# Reshaping a minibinder against a Caenogastropoda CS domain-containing protein

The starting design is a 66-residue minibinder that lays its second strand alongside a strand of the target and rests a helix on the neighbouring surface. Its target is a CS domain-containing protein from Caenogastropoda, possibly just one domain of it. The structures here are computed, so every effect on binding is a prediction rather than a measurement.

Target sequence: MAGAGERIATTSAVERGSEKVIVTCLVDGLQTTGLISKTPKDATISVKFAERGFDMTAVVKAKGKETTFRKVVRKLPGSINKDQCTWKVEKGKVIISLVKVSDGSWAVQLSQRGLEQQSDDEEED

Starting design: QQQQQQQQQAQRQFDDAQDGNQVYVSDYGNVPPSRLQRFINDVLAEVRRQQRLQNRLARLQARRQQ

Predicted structure:
Amino acid sequence: MAGAGERIATTSAVERGSEKVIVTCLVDGLQTTGLISKTPKDATISVKFAERGFDMTAVVKAKGKETTFRKVVRKLPGSINKDQCTWKVEKGKVIISLVKVSDGSWAVQLSQRGLEQQSDDEEED
Amino acid sequence: QQQQQQQQQAQRQFDDAQDGNQVYVSDYGNVPPSRLQRFINDVLAEVRRQQRLQNRLARLQARRQQ
């Protein structure tokens, strides 16, 4: 029996210094291998960065089930330097480092709307 | 204001993170409560660790300029 459902990953965000935002996505069941440079075990992780967003997809095989976790942000509070953004894995988590183009704080926007600044009512033309 | 509140998933503040180190959590009910709590605890612990590191670096920089 295979579970092919897609779930929105529970996510945390916190600013680090003036230039970065660390996004942690909960990927329940994700195992890793390696000592220093950890890699996913029995899972496929894809993180794509855009000028003002990101798309994390994690397909995890655990306990005879396959679960897809996804977090998509289409409009972050500010622009990011795509080539400087990185990601890594730890047990049960995908950790994303967003490098801001401008080093201004996202605190107001994060407190009001979280990571996604595009609302359903503003999703349009 | 309804758009702002509807878009905000969750905001958590914790005592050990000091002022300005707020962790913003979005939860969609996709994981068991015990695993969610472990996730939150892990994030809070890392924020506290990074805050202590940031404080040490700032003190070191101040001393080097004297």

Binder Y24 and S26 form backbone hydrogen bonds with target A13 and T11. On the binder's helix, F39 covers a patch that includes target S12, T24 and L26, while R35, D42 and E46 form salt bridges with target D28, K93 and R16, respectively. Each step alters the incumbent, the best design so far, and every replacement is in the binder.

## Step 1: L36→T

L36→T is expected to hurt badly and is discarded. The helical leucine only grazes target T10, yet with threonine the model finds no reliable binding pose. So light a contact cannot explain this. Leucine may support the binder's own fold, which a shorter, β-branched residue less suited to helices could unsettle.

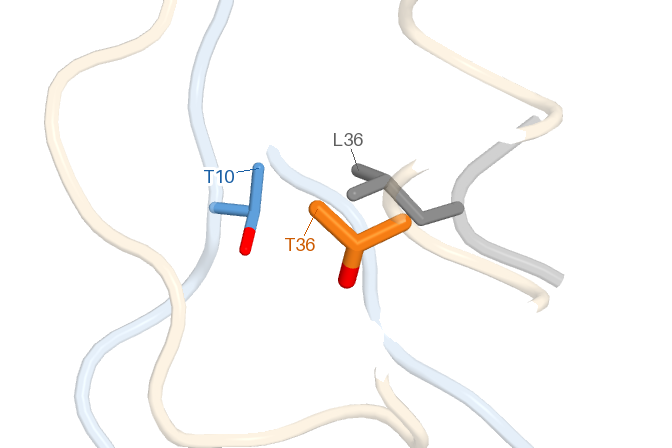
L36→T beside target T10, with the old side chain gray, the new one orange and target residues blue. Dashes in these pictures mark polar contacts in a single prediction; a bond that most other predictions lack is treated as absent in the text.

## Step 2: V25→Y

Predicted binding is about the same with V25→Y, so valine stays. Both residues pack against target S12 from the second strand. Nearby, binder S26 takes over from Y28 in hydrogen bonding to target K71. The ring apparently fits but offers no net advantage.

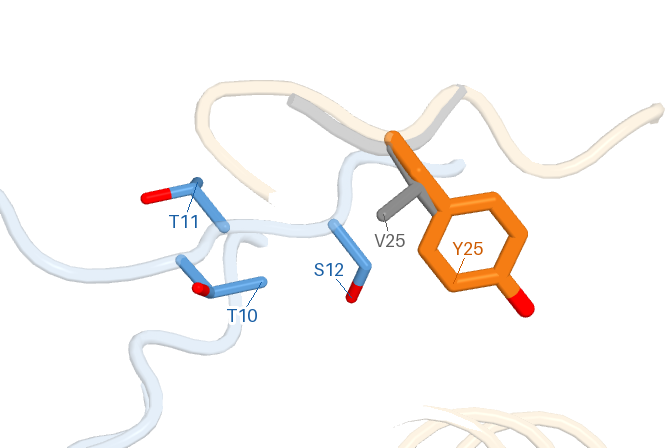
V25→Y with target T10, T11 and S12.

## Step 3: Q13→Y + Q22→R

Together, Q13→Y + Q22→R are expected to help, and the variant becomes the incumbent. Position 13, on the first strand, goes from no steady contact to brushing target S111. On the second strand, R22 keeps glutamine's light touch on target A13 and V14 and also reaches S111. Binder D27 gains contacts with target I8 and T10 as Y28 loses those with I8 and K71. The strands may sit better, but neither replacement can be credited alone.

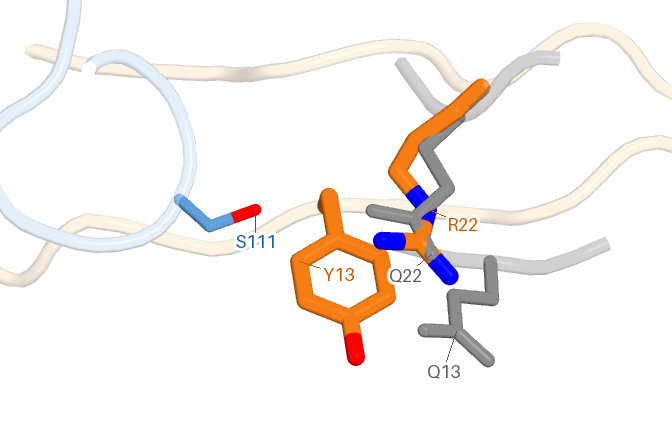
Q13→Y and Q22→R near target S111.

## Step 4: Y13→I + R35→Q + V47→E

The combination Y13→I + R35→Q + V47→E is also expected to help, and all three are carried forward. I13 packs on target S111, which tyrosine only brushed. In the helix, Q35 still lies against target L26 but trades the salt bridge to target D28 for a hydrogen bond. E47 preserves valine's packing on target V14 and adds a salt bridge to target R16. Closer packing and the new charge pair are both plausible contributors.

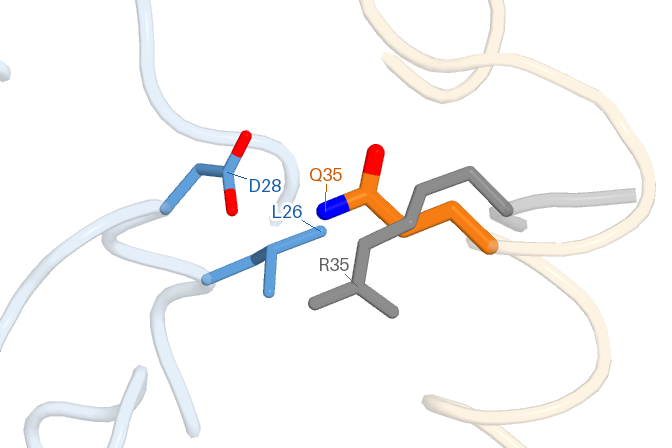
R35→Q with target L26 and D28.

## Step 5: F39→W

Enlarging the ring with F39→W is expected to hurt, and phenylalanine remains. Tryptophan covers much the same patch, gaining target T11 but losing K93. Binder N30 also loses its hydrogen bonds to target R7 and I8, and Q35 its bond to target D28. The bulkier ring may push its neighbours out of place.

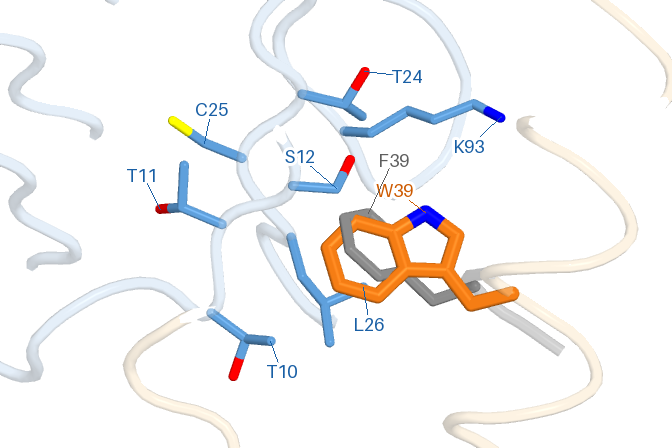
F39→W among target T10, T11, S12, T24, C25, L26 and K93.

## Step 6: Q35→F

Q35→F makes little predicted difference and is not adopted. Phenylalanine packs on target L26 and D28, giving up glutamine's hydrogen bond to D28. Either that bond matters little or the added packing compensates for it.

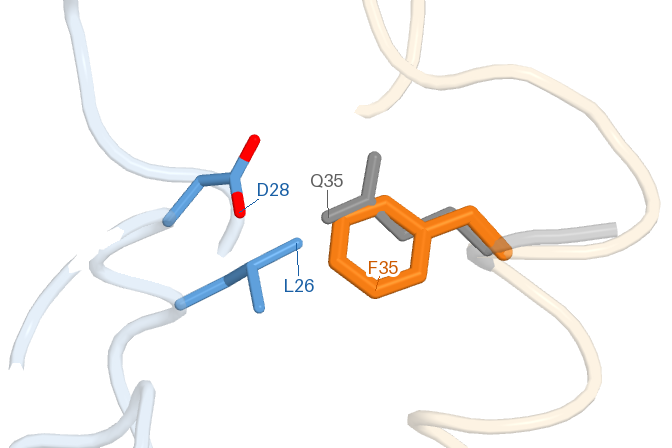
Q35→F with target L26 and D28.

## Step 7: P33→E

P33→E is expected to help and enters the incumbent. Neither residue steadily touches the target, and binder N30 even loses its hydrogen bonds to target R7 and I8, so the contacts do not explain the gain. Glutamate often suits the start of a helix, where this one sits, and may steady the binder itself.

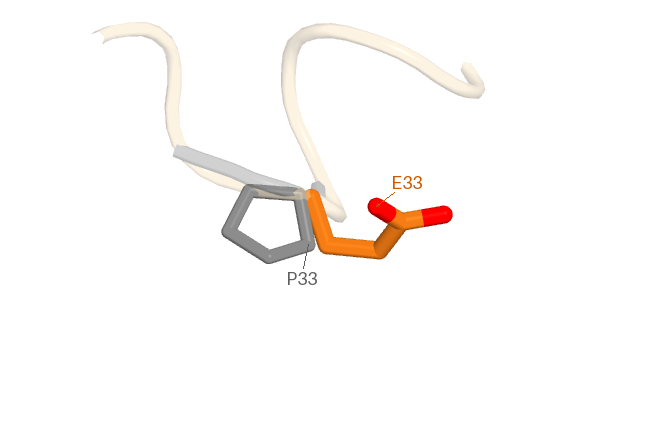
P33→E, with no target residue close enough to be drawn.

## Step 8: Q9→N + D27→V

With Q9→N + D27→V, predicted binding holds about level, and the incumbent stands. Both positions lie in loops, and position 9 makes no steady contact in either form. V27 packs on target T10 but lacks aspartate's packing on I8, backbone hydrogen bond to T10 and salt bridge to K71. Binder Y28 picks up contacts with those same residues, which may offset the loss.

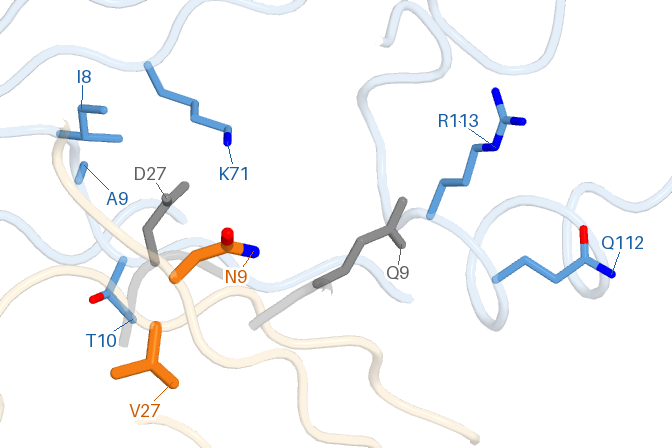
Q9→N and D27→V with target I8, A9, T10, K71, Q112 and R113.

## Step 9: S26→N

On its own, S26→N is expected to hurt, so serine is retained. The backbone pairing with target T11 survives, but the hydrogen bond to target K71 disappears, as does binder F39's packing on target K93. Serine's short hydroxyl side chain probably fits here better than the longer amide.

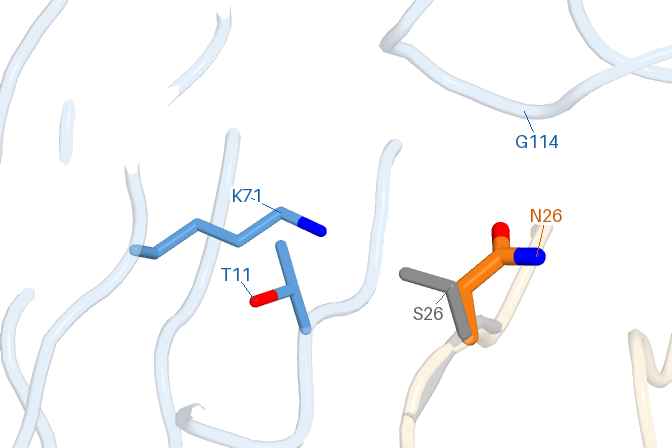
S26→N with target T11, K71 and G114.

## Step 10: Q11→N + E46→N + E47→K

Q11→N + E46→N + E47→K is expected to hurt and is set aside. On the first strand, N11 bonds to the backbone of target L110 instead of S111 and packs on G114. In the helix, position 46 exchanges a faint contact with target R16 for faint ones with E90 and I95. K47 still packs on target V14 and bonds to the backbone of E15, but the R16 salt bridge is gone. Removing acids and adding a positive charge near that arginine is a likely cost, though no replacement is isolated.

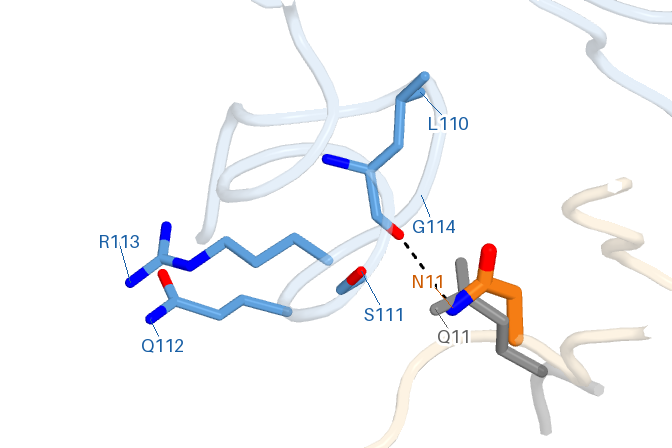
Q11→N with target L110, S111, Q112, R113 and G114.

## Step 11: V23→I

The predicted effect of V23→I is negligible, and valine stays. Both side chains pack on target V14. Both are also hydrophobic and β-branched, as suits a strand, and the extra carbon seems to add nothing.

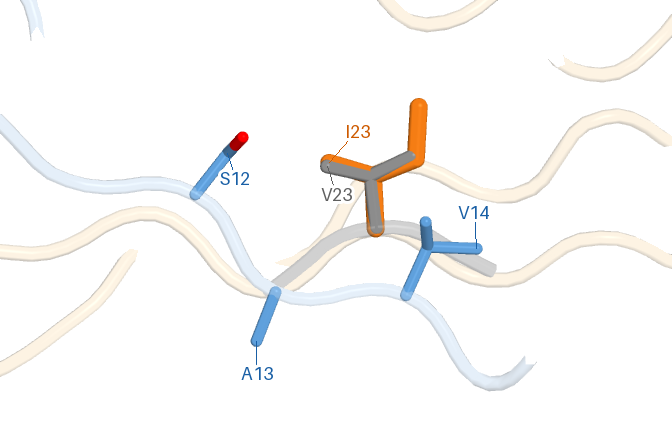
V23→I with target S12, A13 and V14.

## Step 12: V23→Q + Y28→Q

V23→Q + Y28→Q is expected to hurt severely and is dropped. In the incumbent, V23 packs on target V14 and the loop residue Y28 just reaches target T10; the variant has no dependable pose. A polar amide may suit the V14 contact poorly, although losing the tyrosine could also be responsible.

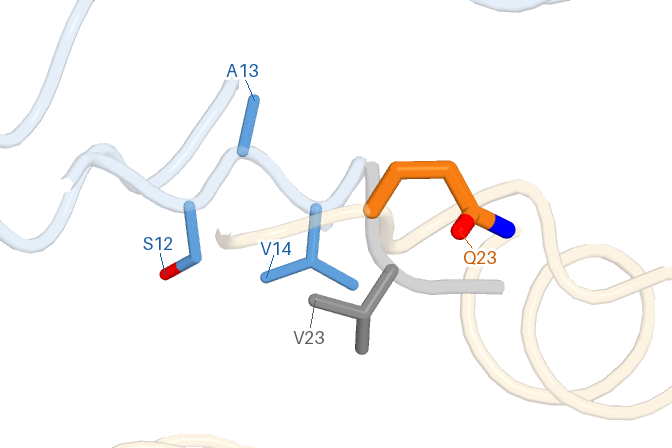
V23→Q with target S12, A13 and V14, the variant laid onto the earlier design's pose.

## Step 13: Q8→A + S26→N + Q50→E

The incumbent stays, because Q8→A + S26→N + Q50→E is expected to hurt. Loop position 8 has no steady target contact before or after, and helix position 50 packs on target R16 either way. N26 again loses the hydrogen bond to target K71, and its showing alone in step 9 makes it the likeliest cause.

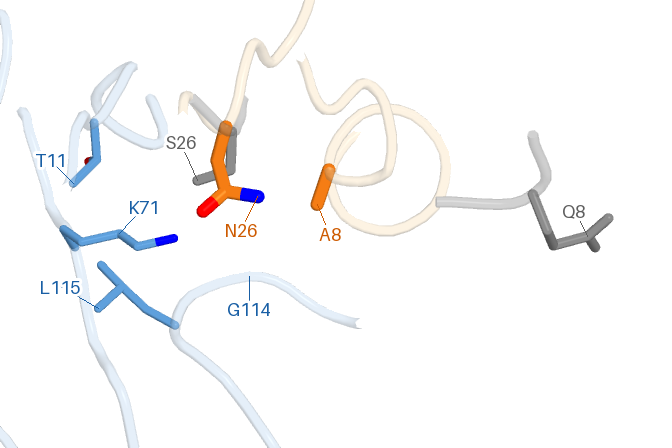
Q8→A and S26→N with target T11, K71, G114 and L115.

## Step 14: Q9→N + Q50→E

Q9→N + Q50→E is expected neither to help nor to hurt appreciably and is not kept. Position 9 still has no steady contact, while E50 adds a salt bridge to its packing on target R16. Binder Q11 trades its hydrogen bond to target S111 for packing on R113 and G114. That trade may cancel a gain, or another acid may add little where binder E47 already pairs with R16.

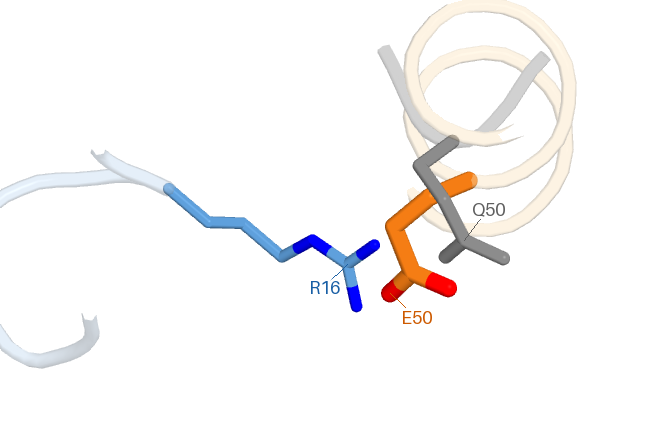
Q50→E with target R16.

## Step 15: Y24→F + E47→K + Q50→H

Y24→F + E47→K + Q50→H is expected to hurt greatly and is rejected. No reliable pose emerges. In the incumbent, Y24 pairs with the backbone of target A13 and packs on L110 and S111, while E47 and Q50 engage target R16. Lysine could repel that arginine, as suspected in step 10, but the missing tyrosine hydroxyl or the histidine may also matter.

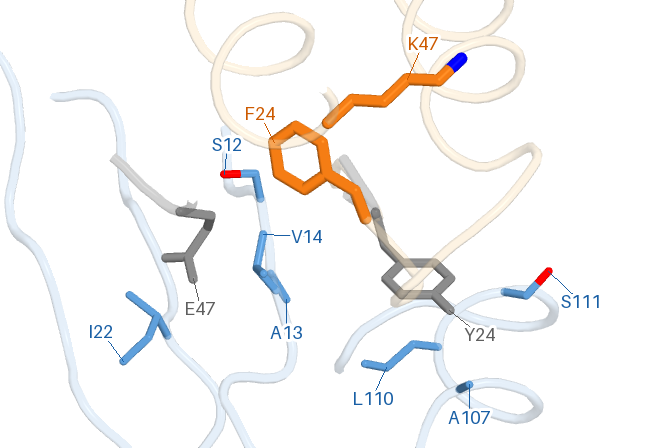
Y24→F and E47→K with target S12, A13, V14, I22, A107, L110 and S111.

## Step 16: I13→S + V31→L + Q35→F

I13→S + V31→L + Q35→F is expected to hurt, leaving the incumbent unchanged. S13 loses isoleucine's packing on target S111, and binder Q11 loses its hydrogen bond there. In the loop, L31 touches target T10 as well as L26, while F35 keeps L26 but loses the bond to D28. Since Q35→F alone changed little, suspicion falls on the smaller residue at 13 or the larger one at 31.

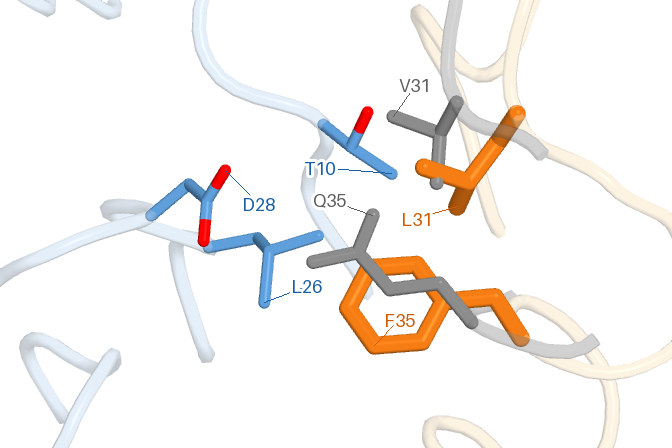
V31→L and Q35→F with target T10, L26 and D28.

## The resulting design

The best design is the incumbent from step 7, which differs from the start by Q13→I + Q22→R + P33→E + R35→Q + V47→E. It is predicted to bind far better than the starting design, and its interface is modelled with confidence.

Final design: QQQQQQQQQAQRIFDDAQDGNRVYVSDYGNVPESQLQRFINDVLAEERRQQRLQNRLARLQARRQQ

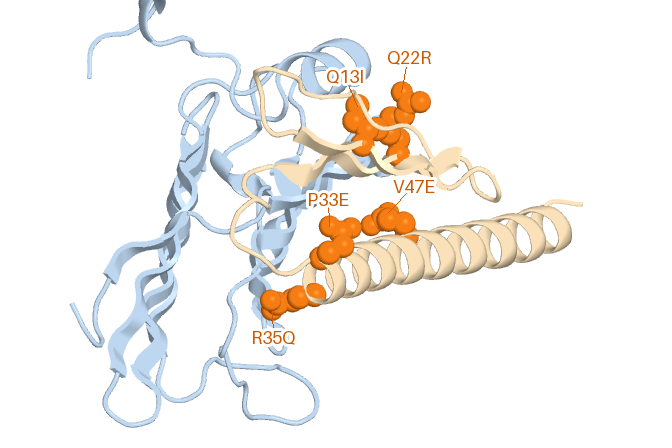
The whole final complex, with the target pale blue, the binder pale orange and side chains that differ from the start as orange spheres.

## What this target wants from a binder

The predictions favor a strand paired with target T11 and A13, carrying valine or isoleucine at binder position 23 against target V14, tyrosine at 24 against L110 and S111, and serine at 26 within reach of K71. On the binder's helix, they favor phenylalanine at 39 over target S12, T24 and L26, with leucine retained at 36 and glutamate at 33. Isoleucine at binder position 13, against target S111, and glutamate at 47, facing target R16, also appear favorable, though both were tested only in combinations. Binder positions 25 and 35 tolerate aromatic rings without predicted gain.

The predictions argue against threonine at binder position 36, tryptophan at 39 and asparagine at 26. Less certainly, they discourage lysine at 47, serine at 13 and glutamine at 23 and 28 together.